# Nanobody design against a Paracoccus twin-arginine signal protein

A tryptophan set among aspartates on a helix was the most distinctive residue of this site, which also took in nearby helices and loops. The target was a twin-arginine translocation signal domain-containing protein from Paracoccus.

Target sequence: MKRRDLMRLAPAALVAGAAPPAGAVGVEETPVMKLFREWQPLHQFVCTSASAGMPDEEWNPLHDRVWDIADRIFATPAQTAQDFIAKVICHTVWGEHGLPDEGQNPSLWAEARALIGGAA

Starting nanobody: EVQLLESGGGEVQPGGSLRLSCAASGFKFRRFPMSWYRQAPGKQREWVSVIAWNGNIEYAESVKGRFTISRDNAKNTLYLQMSSLRAEDTAVYYCARDPNFFIEDDHTSWGQGTLVTVKP

Structure prediction before any mutation:
Amino acid sequence: MKRRDLMRLAPAALVAGAAPPAGAVGVEETPVMKLFREWQPLHQFVCTSASAGMPDEEWNPLHDRVWDIADRIFATPAQTAQDFIAKVICHTVWGEHGLPDEGQNPSLWAEARALIGGAA
Amino acid sequence: EVQLLESGGGEVQPGGSLRLSCAASGFKFRRFPMSWYRQAPGKQREWVSVIAWNGNIEYAESVKGRFTISRDNAKNTLYLQMSSLRAEDTAVYYCARDPNFFIEDDHTSWGQGTLVTVKP
């Protein structure tokens, strides 16, 4: 285990404690959150030691699928602050990487401005 | 099959510069963190730098300010620009495809290495 990974172990507890969101019982989740629910468990399996020992020919398609879902999350308009948080989690891999800045991803920050200024 | 082919190693005087390249094939290059490691004679392989799929960059403290990692996703190529080289930078340098951690694991793929020698 790399030293950096030890310093990043704490974020999993915060996520594990989160209740499912989401306003009224029976209200449909947003498109972003539907994709995020698919992304999160697959990413947690593929991109941690949980998939250690899996042969590459089985592992590679799962890794591709994780990123295919993430690309769809990024391309889907955020409707809520929760949607934007999901995008931040996908961009940073729970904080293991930095968040892209305005020059790297102007549309992400345009969404942030729209959401903080009103209902999206 | 994953292939990583390093080039650009050679002999250089102290204070000199070299640029290493790593040509990648057999996987979706843009979707992986890409790293440089090095191994000096008689020592364990050590991490040098990583560039994440989203462009975020980290360096080992010993090379920060002297080395620059970059990637060209259109050419499936990873680079390491080394400047202000010192004798202690003498090592075999390895390109690596990391699966989403800075931890070497079963799914890390390695090149064969390119030798950098900084003459005294």

All structures and binding outcomes here were predicted by a model that scored the interface, and none was measured. Numbering runs sequentially along each chain, not by an antibody scheme. Every substitution was made in the binder, on the best design so far, called the parent sequence.

## The three CDR loops

Trial 1 combined N54P and N100D. Binder N54 had hydrogen-bonded to the backbone of target H91, and N100 had rested against target C47. The calculation disfavored the pair. No reliable pose emerged, so backbone strain from proline and a misplaced negative charge both remained conjectures.

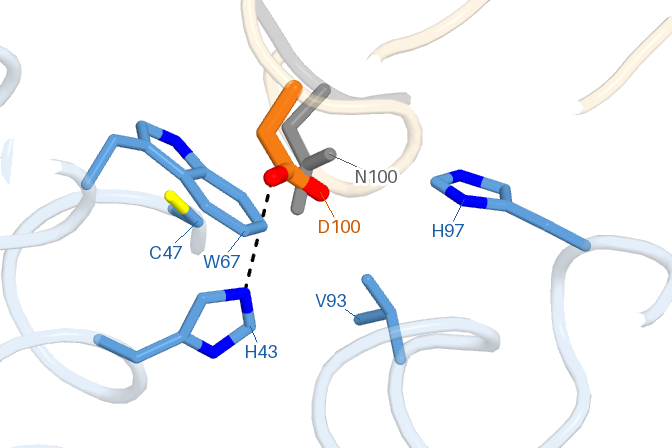
N100D near target H43, C47 and H97, with the old side chain gray, the new one orange and target residues blue. Each close-up shows one of several predicted models, with close polar atoms joined by dashes; the text follows the consensus of the predictions, so the two can differ.

Trial 2 made R30K in CDR1, where the arginine formed a salt bridge with target D71. The substitution was predicted to be neutral and was not kept. Lysine found no lasting partner, suggesting that this bridge contributed little.

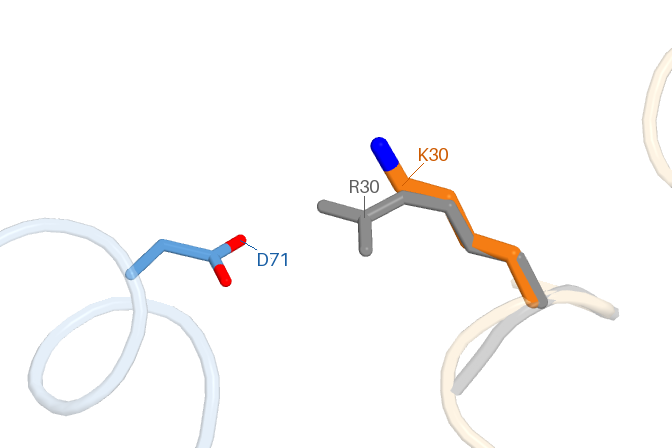
R30K beside target D71.

Trial 3 joined R30G, P99N and H107Y. Besides the R30 bridge, these positions supplied packing against target W59 from both P99 and H107, and the histidine also touched target S51 and the M54 backbone. The variant was inferior by the score. It could not be placed with confidence, although disturbing two neighbors of W59 at once was a plausible cause.

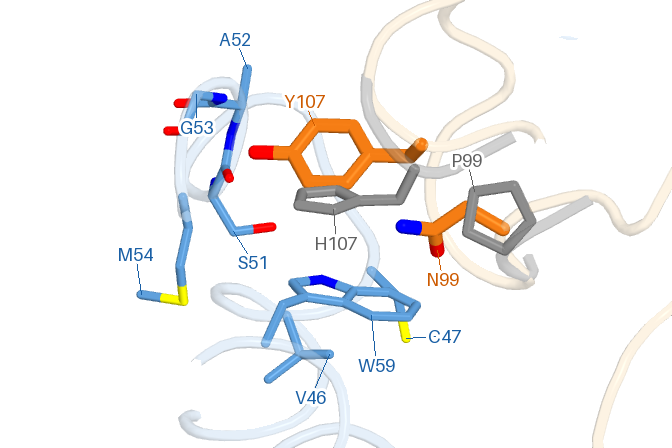
H107Y and P99N laid onto the earlier design's pose, near target S51, M54 and W59.

Trial 4 paired R30T with P99A, again altering partners of target D71 and W59. The calculation showed no preference, and the parent sequence stayed. Threonine lost the bridge, alanine still met W59, and in a shifted pose binder Y37 hydrogen-bonded to target R4. The proline ring seemed dispensable.

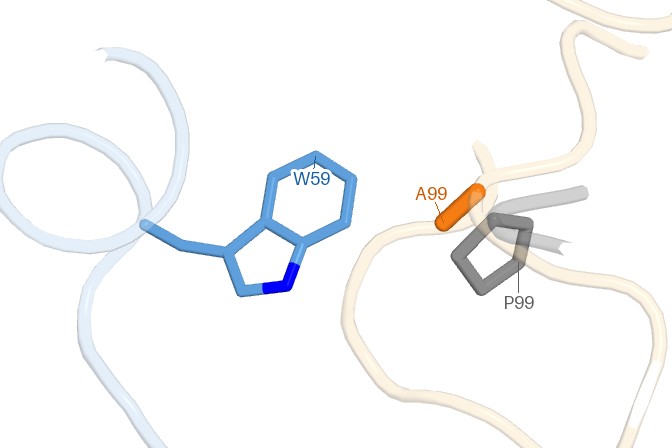
P99A beside target W59.

Trial 5 placed E58Y in CDR2, where glutamate had no persistent target contact. It scored level with the parent sequence and was set aside. Tyrosine lay against target H97 and hydrogen-bonded to the G98 backbone, but these added contacts brought no evident benefit.

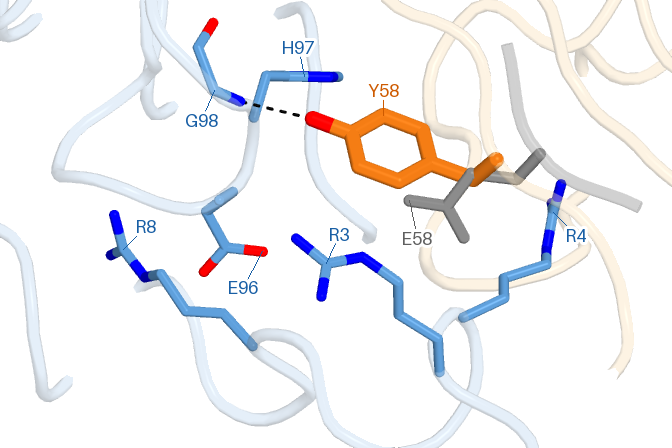
E58Y near target E96, H97 and G98.

## CDR3 and the surface around target W59

Trial 6 combined R97L and E104D. Binder R97 only grazed target W59 and N60, while E104 had no regular partner. The pair was predicted to be strongly deleterious and gave no dependable pose. Such sparse contacts did not explain the loss; R97 may have supported the shape of CDR3, but it was not tested alone.

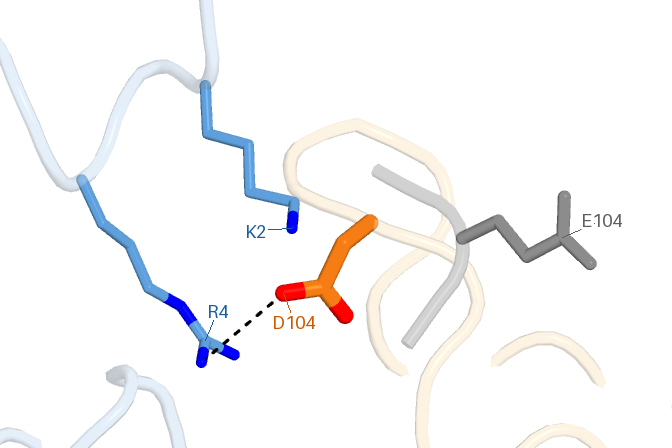
E104D near target K2 and R4.

Trial 7 made N100L, replacing the asparagine that leaned on target C47. The predicted effect was neutral, so asparagine remained. Leucine touched the same cysteine, implying that this contact did not need an amide.

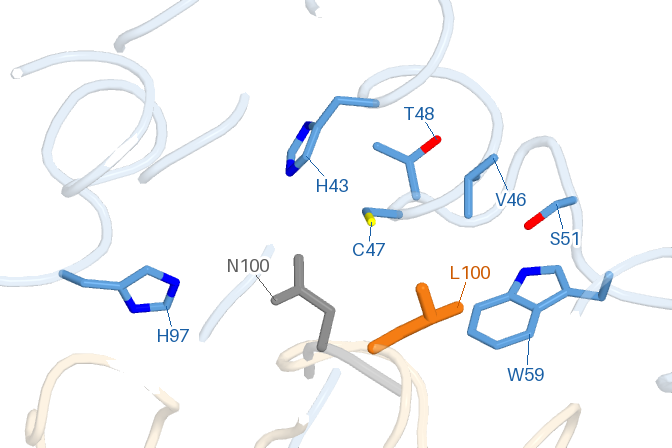
N100L among target V46, C47, T48 and W59.

Trial 8 introduced P99R at the proline lying against target W59. The calculation strongly favored it, and it became the parent sequence. Arginine kept the W59 packing while adding a salt bridge to target D56 and a hydrogen bond to the M54 backbone. Its long chain probably covered the indole while delivering a charge to partners that proline and alanine could not engage. The pose also shifted: binder R31 gained a bridge to target D64 and binder W47 met target R3, while binder K28 and H107 lost their packing on D64 and W59, respectively.

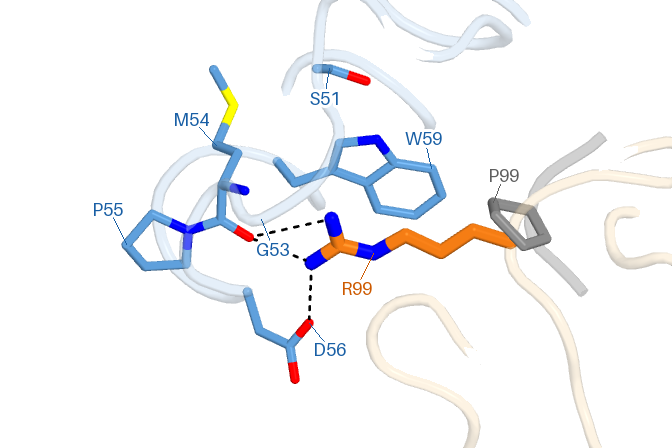
P99R with target M54, D56 and W59.

Trial 9 tested F101L. The phenylalanine had touched target H97, with its backbone hydrogen-bonded to target R3. Neither superior nor inferior by the score, the variant was not retained. Leucine still reached H97, so an aromatic ring appeared unnecessary there.

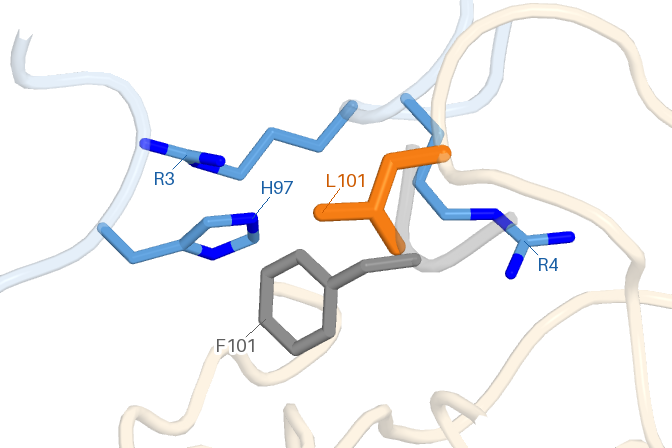
F101L near target R3, R4 and H97.

Trial 10 made H107Y alone, at a histidine that now rested on target G53. This was predicted to be neutral, and histidine stayed. Tyrosine hydrogen-bonded to the G53 backbone and spread over target M54 and P55, gains perhaps offset as binder E104 and D106 let go of target M1 and A52.

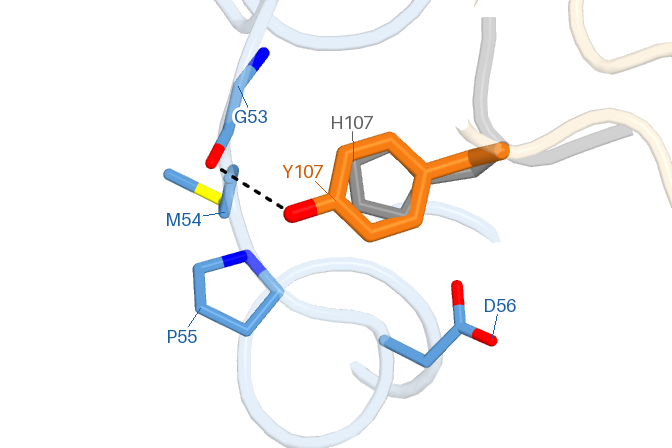
H107Y alongside target G53, M54 and P55.

## CDR2 and the aromatic patch

Trial 11 combined A52Y and W53R. Binder A52 had only brushed target H97, whereas W53 sat against target W67, F74 and H91. The pair was predicted to be beneficial and was carried forward. Tyrosine packed against H97, and arginine kept W67 and F74 but lost H91; binder K28 also gained a bridge to target D64. Tyrosine may have filled a gap, and a cation may have suited aromatic rings near aspartates, but neither substitution could be credited alone.

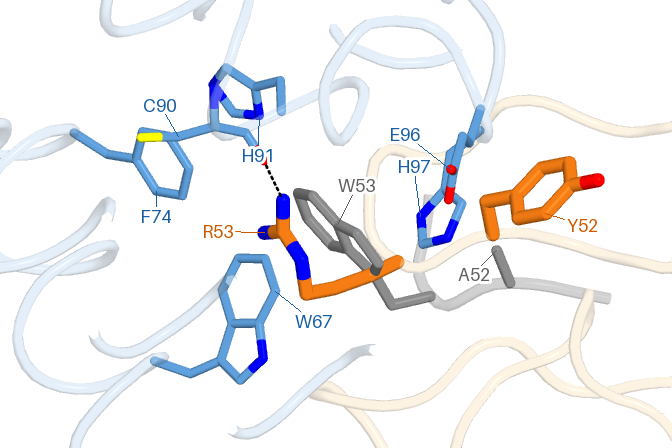
W53R and A52Y with target W67, F74, H91 and H97.

## The acidic helix and the interface margins

Trial 12 made R31Y with two reversions, R53W and R99P. Binder R31 had bridged target D64, D68 and D71 while lying on W67. R53 had touched target W67 and F74, and R99 had engaged target M54, D56 and W59. The calculation disfavored the set. In a shifted pose, tyrosine hydrogen-bonded to D68 and D71, tryptophan kept the aromatic contacts, and proline retained only W59. Given trial 8, losing R99 was a likely contributor.

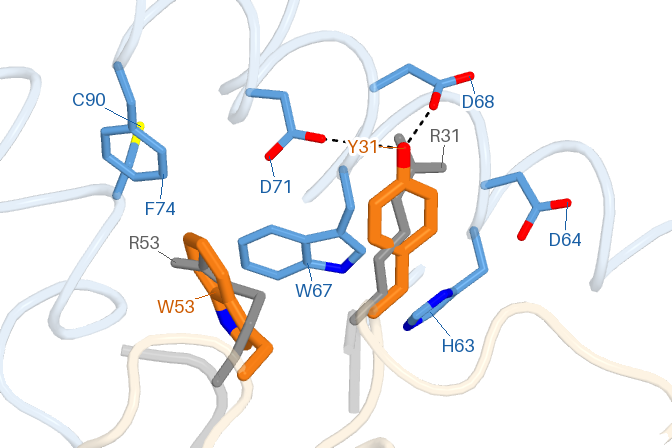
R31Y and R53W near target W67, D68, D71 and F74.

Trial 13 brought together R30G, R31N and N54D. Both arginines had paired with the helix's aspartates, while binder N54 had hydrogen-bonded to target N105 and the H91 and G98 backbones, and had touched P100. The result was far inferior by the score. Glycine made no stable contact, N31 hydrogen-bonded to target D64, and D54 kept only P100. Aspartate cannot donate hydrogen bonds as an amide does, and the overall loss of positive charge probably suited this acidic site poorly.

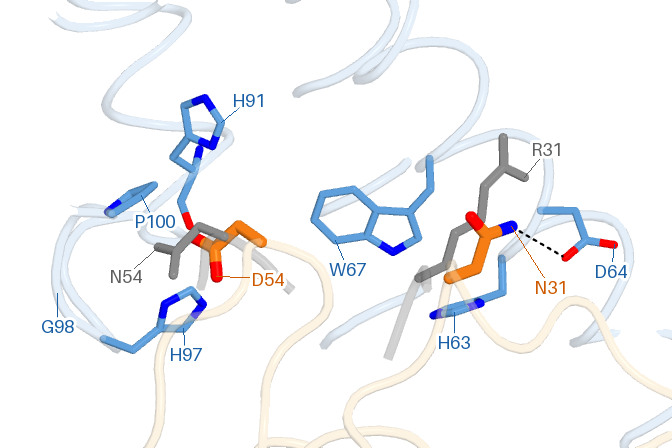
N54D and R31N with target D64, H91, G98 and P100.

Trial 14 made I57T, where isoleucine just reached target Q104. The calculation was indifferent, leaving the parent sequence in place. Threonine held no consistent contact, as might be expected of a peripheral position.

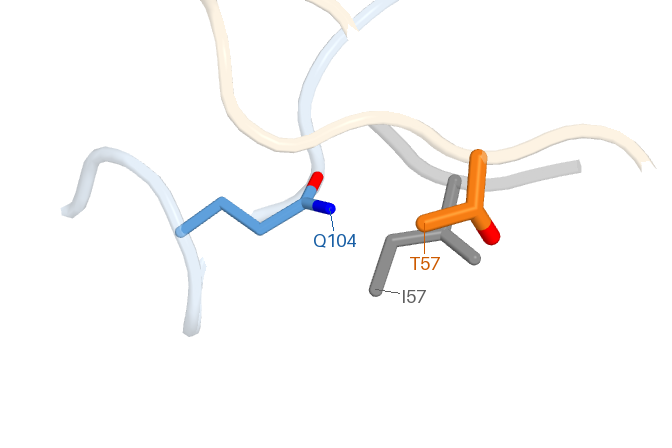
I57T beside target Q104.

Trial 15 paired R31N with F101R, replacing the arginine on the acidic helix and a phenylalanine that by then lacked a stable partner. Together they were predicted to be neutral and were not adopted. The pose moved, N31 rested on target W67, and R101 stayed unengaged. The R31 bridges thus looked dispensable here, pointing to N54D, R30G or the combined charge change as the problem in trial 13.

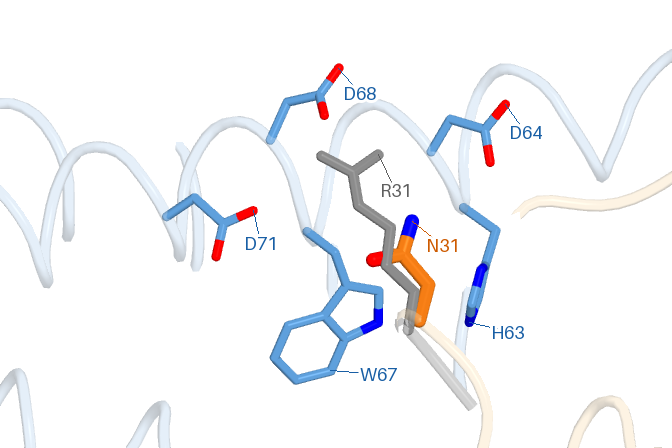
R31N near target D64, W67, D68 and D71.

Trial 16 combined R31N, I57T and E104Q. Binder R31 had contacted target W67 and its flanking aspartates, I57 had skimmed target Q104, and E104 had no settled contact. The calculation favored this variant, which became the parent sequence. N31 lay on W67, T57 still only skimmed the target, and the new glutamine stayed free, while binder H107 gained a hydrogen bond to the target A52 backbone. These contacts did not clearly explain the gain. Removing a negative charge may have balanced the lost arginine, but E104Q was never isolated.

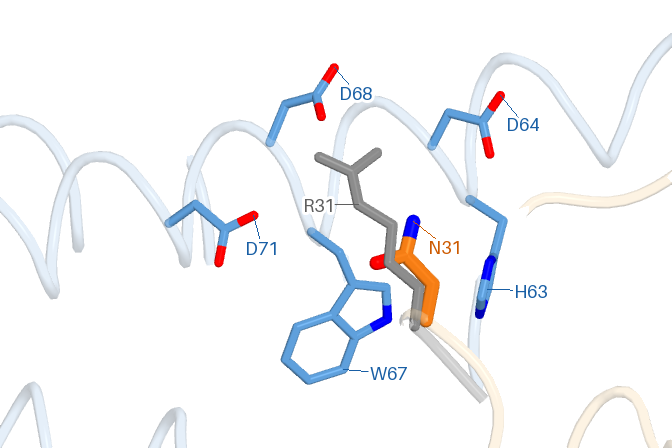
R31N with target H63, D64, W67, D68 and D71.

## The whole interface

The trial 16 design was the best overall and far superior to the start by the score. It carried R31N, A52Y, W53R, I57T, P99R and E104Q, and its interface was confidently predicted.

Final sequence: EVQLLESGGGEVQPGGSLRLSCAASGFKFRNFPMSWYRQAPGKQREWVSVIYRNGNTEYAESVKGRFTISRDNAKNTLYLQMSSLRAEDTAVYYCARDRNFFIQDDHTSWGQGTLVTVKP

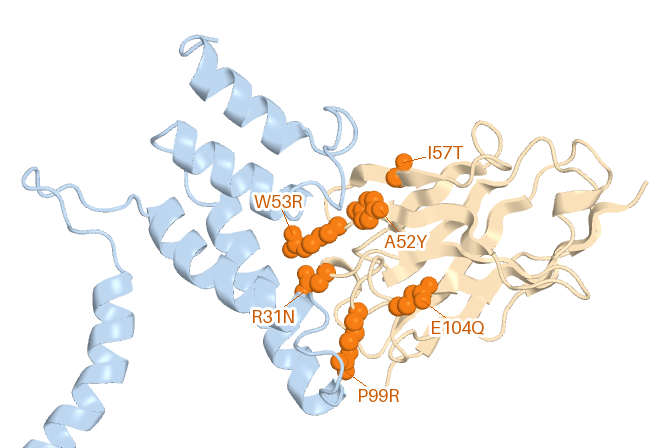
The final complex, with the target pale blue, the binder pale orange and side chains that differ from the start as orange spheres.

The predictions most clearly favored arginine at binder position 99, lying on target W59 and reaching D56 and the neighboring loop backbone. In CDR2 they favored Y52 and R53 together, with the ring against target H97 and the cation on W67, finally bridging D71. Binder N54 supplied an amide for the target H91 and G98 backbones, while the unvaried F32, F102 and I103 provided hydrophobic packing. Positions 57, 100, 101 and 107 tolerated the single substitutions tried, and position 31 accepted asparagine in some combinations.

The calculation disfavored combinations that replaced binder N54 or R97, put glycine at 30, or took arginine from 99, although each warning came from several simultaneous changes. Every variant that made the binder more negative through an added aspartate also fared worse, and extra tyrosine contacts at 58 or 107 brought no predicted gain in binding.